Interviewer: The target is the SCP2 domain-containing protein from Acidimicrobiaceae bacterium.

Target sequence: MTPIGCATVVEPLTEEWVDALAAAVKDVTVPEGMGLVVEYRVDDGFSWHLVIGGGAVSVVAGTAESPEVAFCADRNTALALAGGTLDPLRAIIDGDLTIHGDPRALVTAKGLLEDIDKLFATVRPTSGAKDGPI

Starting binder: GKEKKRIIMEELRKIREEMSPELKELFEDFMEAFEEFVDEDEDDDDDDEEEKKQRLFMILLELLQYVRDPEIREPLEWVWDMLDDMFA

Modelled complex:
């Protein structure tokens, strides 16, 4: 296992992976007045959450105190989402990704969440072209 | 559930006739999810009803991100408000 600063491959759904996600979004600017906490739960007990507020985005391992929205999936679905091989909207449509809380809270942050997802994609290994040092 | 579901379905049928070709597939996904939601409500207590409601909002949120025509957007926003009232 190589340190994140020296390696490009991070095992999904680990605290190390959450730290890599946090690093990927550390410079994102947030519109004034925007605040949102989104939790992601895996049915095996792993969780992490996204905190948008105070002009910044934070990514934190573990459960959130009072998330506006929580997304829940089994581990195989969560791995596919983290790996970028499963579209979150399709997973929701098919019932593989379920929602707790009020998804209407996502409305004003939809564009920011899409930008964050693009930055999270930089953490994923890419097939065949991933240049991570071994 | 009741008359609100029927009224919403009638509005959705009107929206379908005017939906842009680019969004028609996503709108059909919403229609199918809504029809499933309507059918389940007639079958009594179902623990997954809340999940179906949340699915509807997520698809509708996606539609509203891309719809630019106010003649389509305004009826979709009305549907959002009606669903919101049903979930209160």
């Amino acid at each position: 296992m190589t340190p994140i600063g020296c390696a490009t491959v991070v095992e999904p759904l680990t605290e190390e992976w959450v730290d890599a996600l946090a690093a990927a979004v550390k410079d994102v600017t947030v519109p004034e007045g925007m605040g949102l906490v989104v939790e992601y739960r895996v049915d095996d007990g792993f969780s992490w959450h996204l905190v948008i507020g105070g002009g910044a985005v934070s990514v934190v391992a573990g459960t959130a105190e009072s998330p506006e929205v929580a997304f829940c999936a089994d581990r195989n679905t969560a791995l596919a989402l983290a790996g970028g091989t499963l579209d979150p909207l399709r997973a929701i449509i098919d019932g593989d990704l379920t929602i707790h809380g009020d998804p209407r809270a996502l409305v004003t942050a939809k564009g920011l969440l899409e930008d964050i997802d693009k930055l999270f994609a930089t953490v994923r290994p890419t097939s065949g072209a991933k240049d991570g040092p071994i | 559930g009741k008359e609100k579901k029927r009224i919403i379905m009638e509005e959705l049928r009107k929206i379908r006739e005017e939906m842009s070709p680019e969004l028609k597939e996503l709108f059909e996904d919403f229609m199918e999810a809504f029809e499933e939601f309507v059918d389940e409500d007639e079958d009594d207590d179902d623990d997954d009803e809340e999940e179906k409601k949340q699915r509807l909002f997520m698809i509708l949120l996606e539609l509203l991100q891309y719809v630019r025509d106010p003649e389509i957007r305004e009826p979709l926003e009305w549907v959002w408000d009606m669903l919101d009232d049903m979930f209160a």

Designer: All structures and binding outcomes here are computed, and none has been measured experimentally.

Interviewer: The first candidate makes D29E+D84N in the binder. What happens?

Designer: Predicted affinity falls. Position 29 in helix 2 gets a longer acid, and position 84 in helix 4 loses its charge. Neither this candidate nor the start has a reliable placement on the target, so contacts cannot explain the difference.

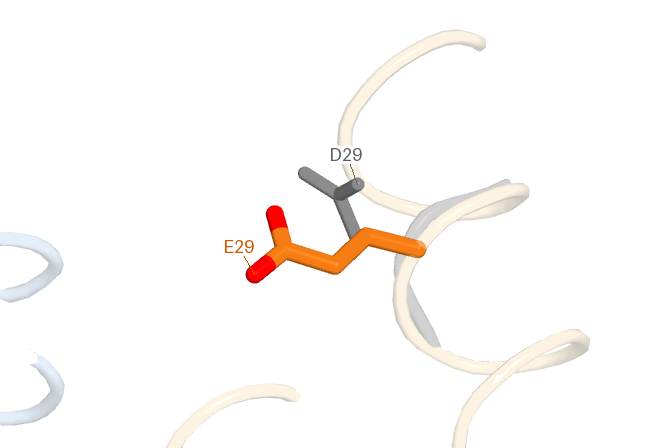
D29E with the old binder overlaid on the new pose and no target residue near enough to draw; in close-ups, old side chains are gray, new ones orange and target residues blue. In every panel, a dashed line is a polar contact in that particular model; the text counts only contacts that most of the models share.

Interviewer: What about R55W+I59L, both in helix 3?

Designer: It underperforms the start in silico. An aromatic ring replaces a positive charge, and a hydrophobic side chain changes its branching, but the binder still finds no convincing position.

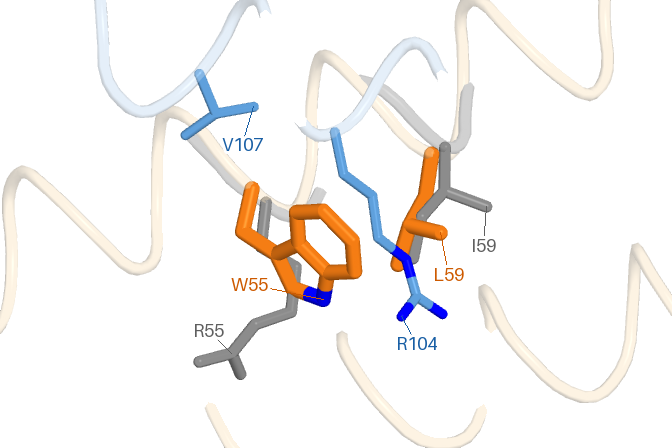
R55W+I59L, with the old binder overlaid on the new pose, near target Arg104 and Val107.

Interviewer: And Q54A+Y66R, in the same helix?

Designer: Predicted affinity rises sharply, and a defined pose appears. Binder Ala54 nestles against target Ile99 and Pro103, while Arg66 makes no consistent contact. A methyl group plausibly lets the helix approach this nonpolar spot more closely than glutamine does, though the mutations are not separated. This becomes the best design so far.

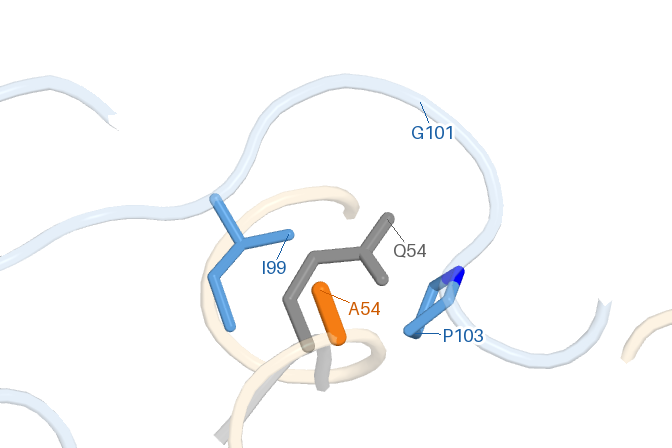
Q54A beside target Ile99, Gly101 and Pro103.

Interviewer: On that background, what does I15L+L26P do?

Designer: The modelled interface improves. Binder Leu15, in helix 1, stays off the target, and Pro26 rests on target Leu89 as leucine did. Proline can suit a helix's first turn, so it may adjust how helix 2 sits.

Other contacts shift. Binder Arg55 trades packing on target Ile92 for a hydrogen bond to its backbone, and binder Ile59 reaches target Leu89. Binder Glu62 loses a salt bridge to target Lys110 but escapes the like charge of Glu114, while binder Lys53 nears target Arg104. Both mutations carry forward.

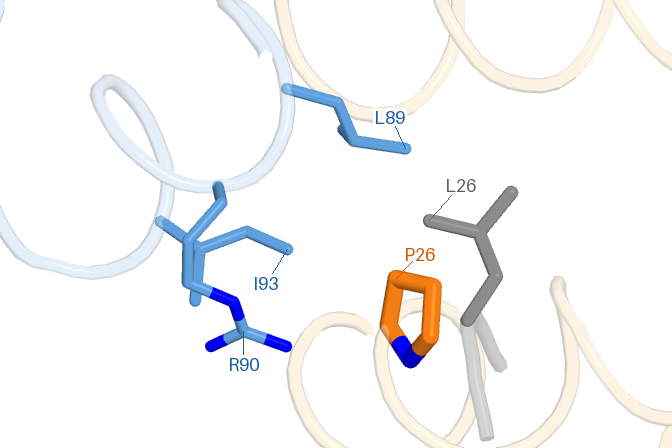
L26P with target Leu89, Arg90 and Ile93.

Interviewer: Next comes R68L+D84L.

Designer: Predicted affinity is lower. Binder Asp84 formed a salt bridge with target Arg104, whereas leucine only leans against it. Binder Gln65 also leaves target Lys110. Loop position 68 has no regular contact either way. A greasy group may be a poor neighbor for arginine's charged tip, although the loop mutation could contribute.

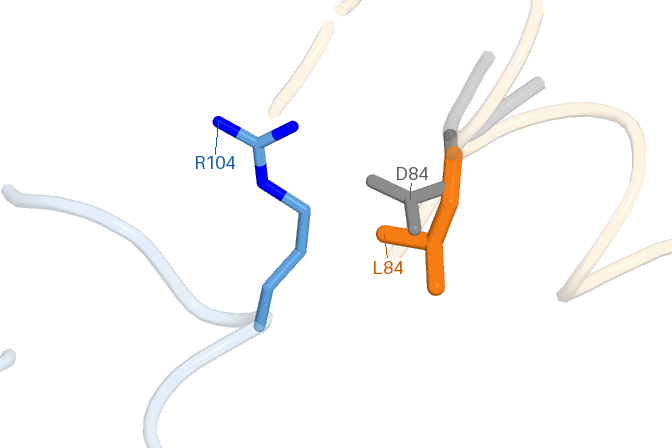
D84L next to target Arg104.

Interviewer: How does E51K+Q65Y compare?

Designer: Predicted affinity is essentially unchanged. In helix 3, Tyr65 extends glutamine's contact with target Lys110 to Glu114, and Lys51 gives up a faint touch on target Ile99. Binder Glu62 also moves near the like-charged Glu114. The broader contact brings no net gain, so neither mutation is kept.

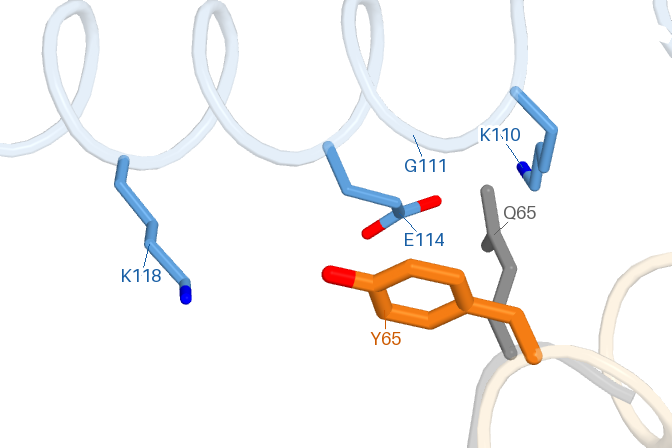
Q65Y with target Lys110, Gly111, Glu114 and Lys118.

Interviewer: What follows from E25Y+W80N?

Designer: The modelled interface deteriorates. Binder Trp80, in helix 4, lay against target Arg104 and Val107, and asparagine holds on to neither. Tyr25 also loses glutamate's glancing contact with target Arg90. Tryptophan's broad ring suits both an arginine and a nonpolar valine, making its removal the likelier cause.

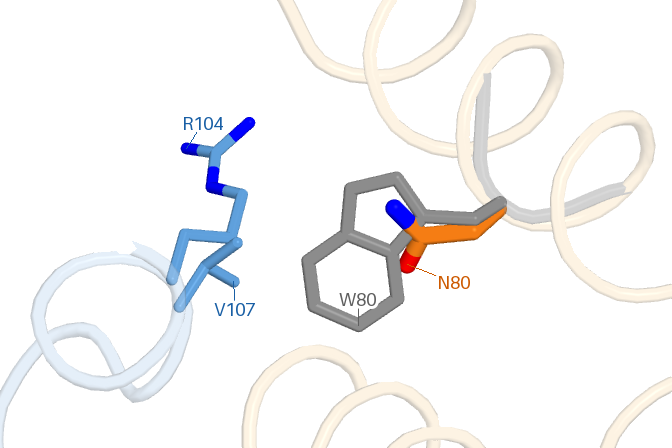
W80N opposite target Arg104 and Val107.

Interviewer: Suppose helix 3 takes K53D+A54L.

Designer: Predicted affinity drops steeply. Binder Asp53 removes a like-charge approach to target Arg104, which should be welcome. But Leu54 loses alanine's snug fit against target Ile99 and Pro103, merely grazing Asp102, Pro103 and Arg104. Binder Gln65 slips off target Lys110 too. I infer that leucine is too large here, although Asp53 is not tested alone.

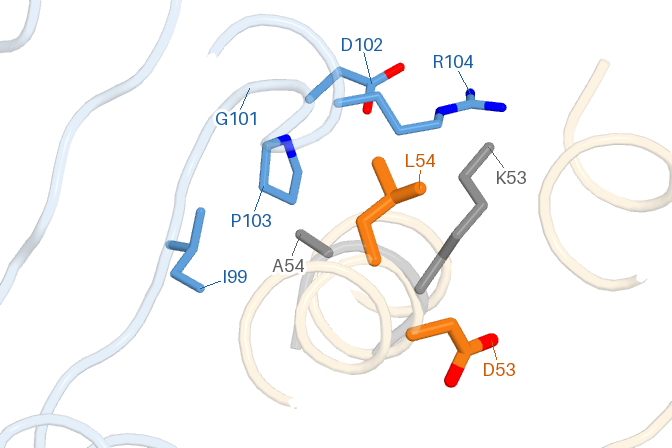
K53D+A54L near target Ile99, Gly101, Asp102, Pro103 and Arg104.

Interviewer: And P26D+R55Y?

Designer: It underperforms badly in silico, with no dependable pose left. Binder Pro26 had covered target Leu89, a poor partner for aspartate's charge. Binder Arg55 had touched target Ile93 and hydrogen-bonded to the backbones of Ile92 and Ile93, which a rigid tyrosine may be unable to reproduce. Either loss could matter.

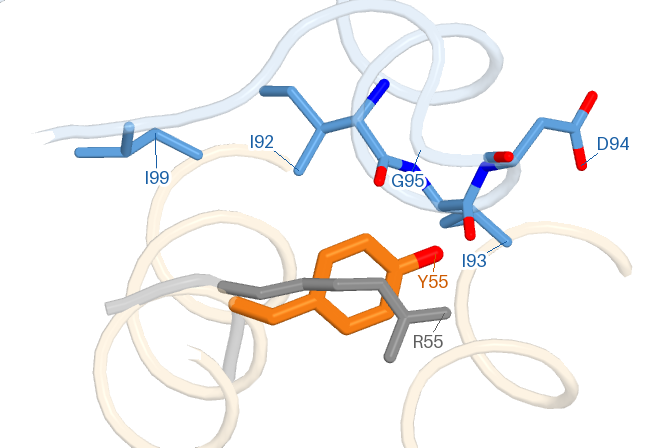
R55Y, overlaid on the earlier design's pose, with target Ile92, Ile93, Asp94, Gly95 and Ile99.

Interviewer: What does R55Q+Q65M give?

Designer: Predicted affinity holds about level. Binder Gln55 keeps the hydrogen bonds to the backbones of target Ile92 and Ile93, though not the packing on Ile93. That suggests a flexible hydrogen-bond donor matters more here than charge. Met65 spans target Lys110 and Glu114, while binder Arg68 nears the like-charged target Lys118. The best design so far stays.

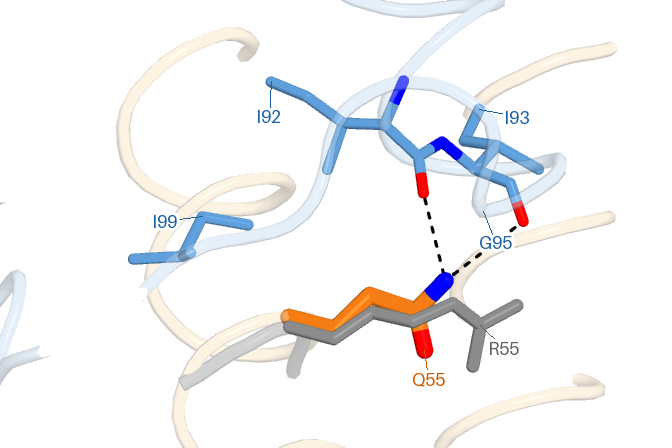
R55Q with target Ile92, Ile93, Gly95 and Ile99.

Interviewer: Now consider E62D+F87L.

Designer: Predicted affinity decreases greatly. Binder Asp62 still touches target Leu89, and Leu87 loses only phenylalanine's light contact with target Arg104. The wider losses are more telling: binder Pro26 leaves target Leu89, binder Leu61 leaves target Leu106, and binder Arg66 loses a salt bridge it had by now formed with target Asp87. Aspartate is shorter and less helix-friendly than glutamate, so it may unsettle helix 3, but the lost ring could also matter.

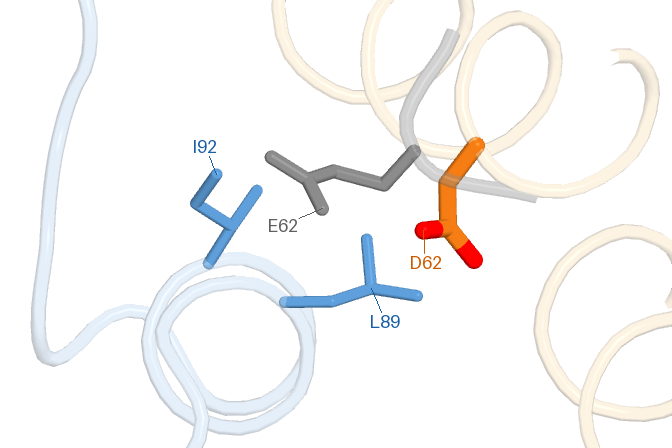
E62D beside target Leu89 and Ile92.

Interviewer: How about E51R+D84S?

Designer: The modelled interface is about as good as before. Binder Arg51 skims target Ile99, as glutamate did. Ser84 gives up the salt bridge and only brushes target Arg104, while binder Lys53 moves away from that arginine. The bridge therefore looks dispensable, at least with a small polar replacement. Neither mutation is retained.

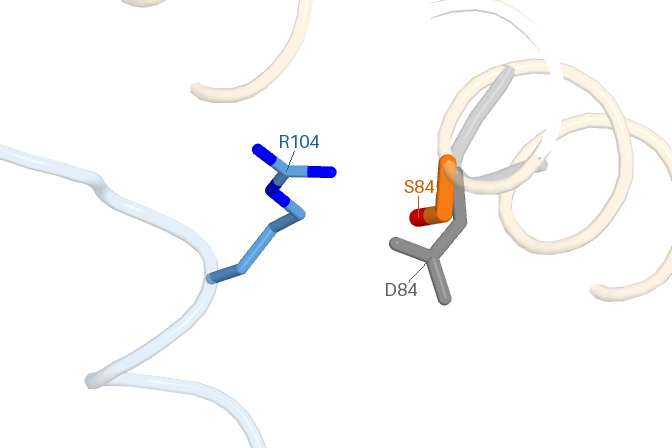
D84S near target Arg104.

Interviewer: What is the effect of Q65F+R73K?

Designer: There is little change in predicted affinity. Binder Phe65 lies across target Lys110 and Glu114, and Lys73 in helix 4 avoids arginine's like-charge approach to Lys110. Tyrosine, methionine and phenylalanine at 65 have all widened the contact without a net benefit, so the best design so far keeps glutamine.

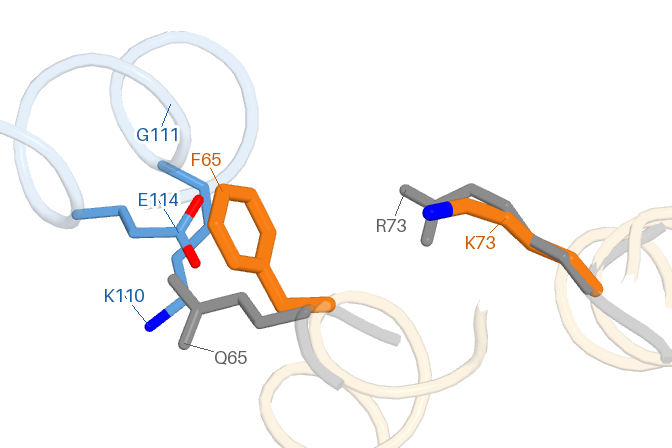
Q65F+R73K with target Lys110, Gly111 and Glu114.

Interviewer: Then A54K+M58S?

Designer: Predicted affinity is far lower, and the binder loses its defined placement. Binder Met58 had filled a hydrophobic patch formed by target Phe71, Ile92, Ile99, Pro103 and Leu106. Serine is too short and polar to do the same. Lys54 meanwhile puts a long, charged chain where alanine fitted closely. Both are plausible causes.

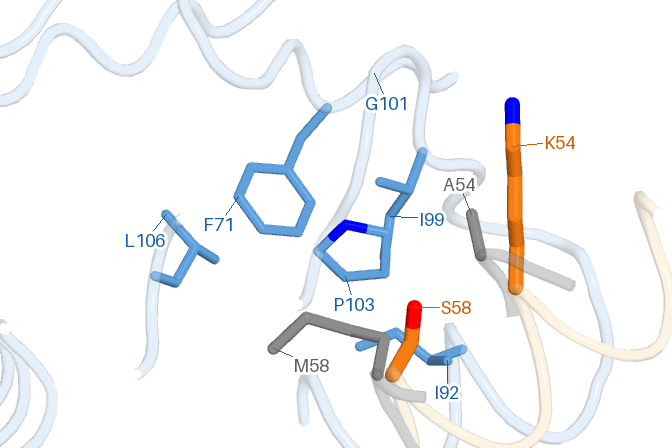
A54K+M58S with target Phe71, Ile92, Ile99, Gly101, Pro103 and Leu106.

Interviewer: What happens with E51R+F87Y?

Designer: It performs comparably in silico and is not adopted. Binder Arg51 lightly touches target Thr98, Ile99 and His100, and Tyr87 makes a hydrogen bond involving backbone with target Arg104. Position 51 seems peripheral, since either charge is tolerated.

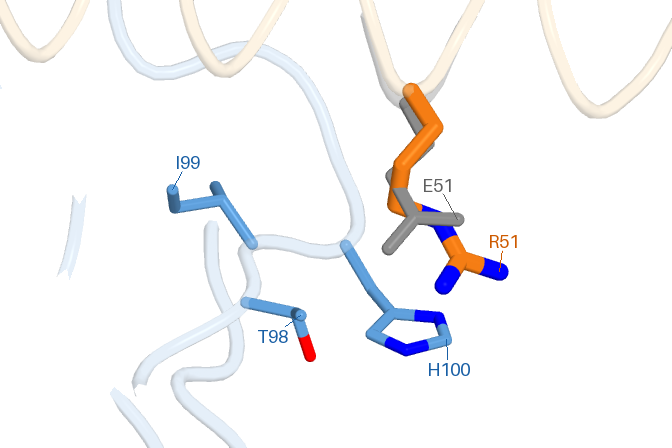
E51R along target Thr98, Ile99 and His100.

Interviewer: And F57L+D84S?

Designer: Predicted affinity increases. In helix 3, binder Phe57 contacted target Arg104, and leucine fits against Pro103 as well. Ser84 replaces the salt bridge to Arg104 with a hydrogen bond involving backbone. Binder Lys53 moves clear of that arginine, while binder Arg55 loses its packing on target Ile93.

D84S brought no gain alongside E51R, which points toward Leu57, perhaps because it fits the proline ring better. The pair could still act together, and both enter the best design so far.

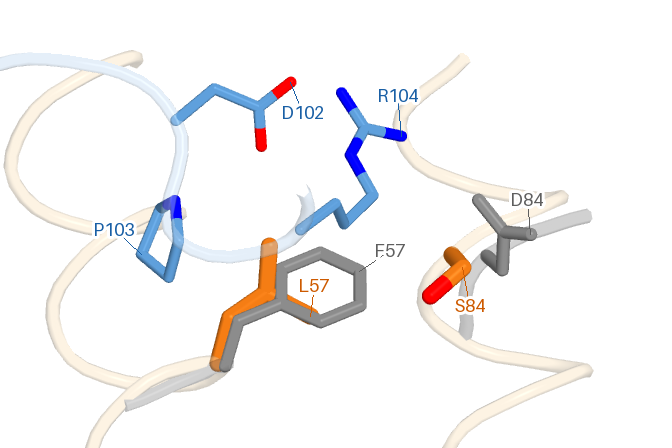
F57L+D84S with target Asp102, Pro103 and Arg104.

Interviewer: Where does E51T+L63R lead?

Designer: The modelled interface deteriorates severely, leaving no trustworthy pose. Binder Leu63 had helped cover target Leu89, and arginine brings a charge to that hydrophobic contact. Binder Glu51 only grazed target Ile99 and has tolerated other replacements, so I suspect Arg63, though threonine could also weaken the helix.

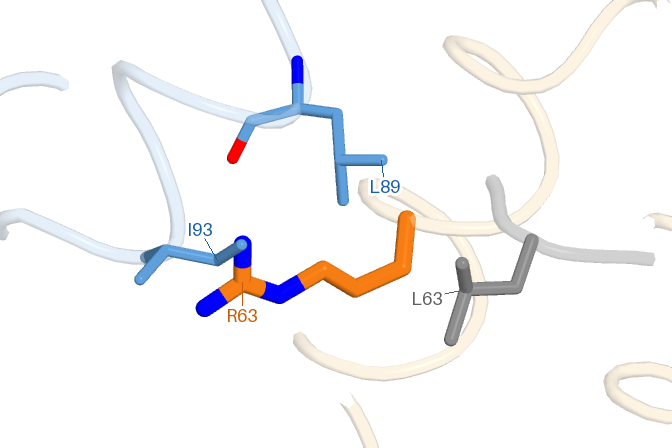
L63R, overlaid on the earlier design's pose, near target Leu89 and Ile93.

Interviewer: What about R16V+E32K?

Designer: Predicted affinity stays much the same. Binder positions 16 and 32, in helices 1 and 2, make no lasting target contact before or after, which fits the neutral result. The mutations are not kept.

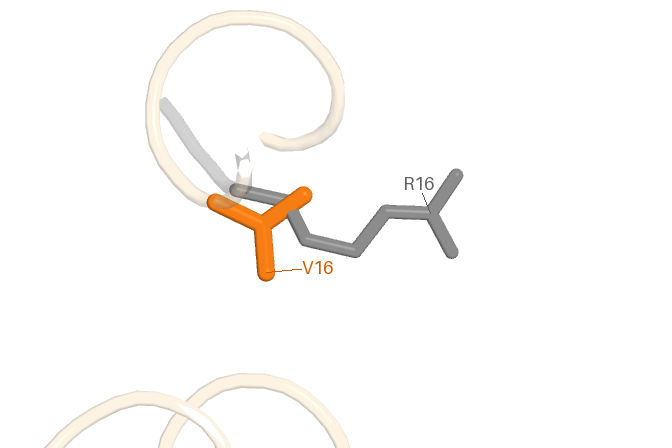
R16V, with no target residue close enough to draw.

Interviewer: Which design is best overall?

Designer: The one carrying I15L+L26P+Q54A+F57L+Y66R+D84S. Its predicted affinity is far higher than the start's, and its interface is modelled with confidence.

Final binder: GKEKKRIIMEELRKLREEMSPELKEPFEDFMEAFEEFVDEDEDDDDDDEEEKKARLLMILLELLQRVRDPEIREPLEWVWDMLSDMFA

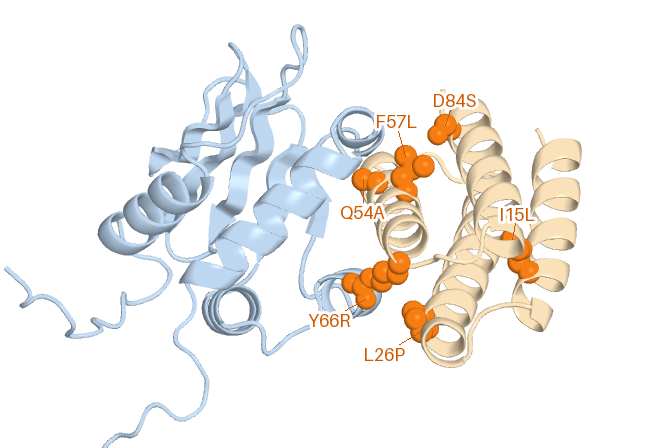
The final complex, with the target pale blue, the binder pale orange and side chains that differ from the start as orange spheres.

Interviewer: What does this target want from a binder?

Designer: The predictions favor a close hydrophobic fit along binder helix 3. Met58 fills the patch around target Phe71, Ile92, Ile99, Pro103 and Leu106, flanked by a small Ala54 and by Leu57 and Leu61. Binder Pro26, Ile59, Leu63 and the stem of Glu62 surround target Leu89. On helix 4, the large ring of Trp80 covers target Arg104 and Val107.

Polar contacts border this core. Binder position 55 favors a flexible donor, arginine or glutamine, for the backbones of target Ile92 and Ile93. In the final model, binder Glu25 and Asp29 form salt bridges with target Arg90, binder Arg66 pairs with target Asp87, and a small polar Ser84 meets target Arg104. Binder positions 51 and 65 tolerate variety.

Because the mutations come in pairs, the cautions are inferences. The predictions argue against bulk at binder position 54, aromatic rings at 55, small polar residues at 58 or 80, charge at 26 or 63, a shorter acid at 62 and leucine at 84.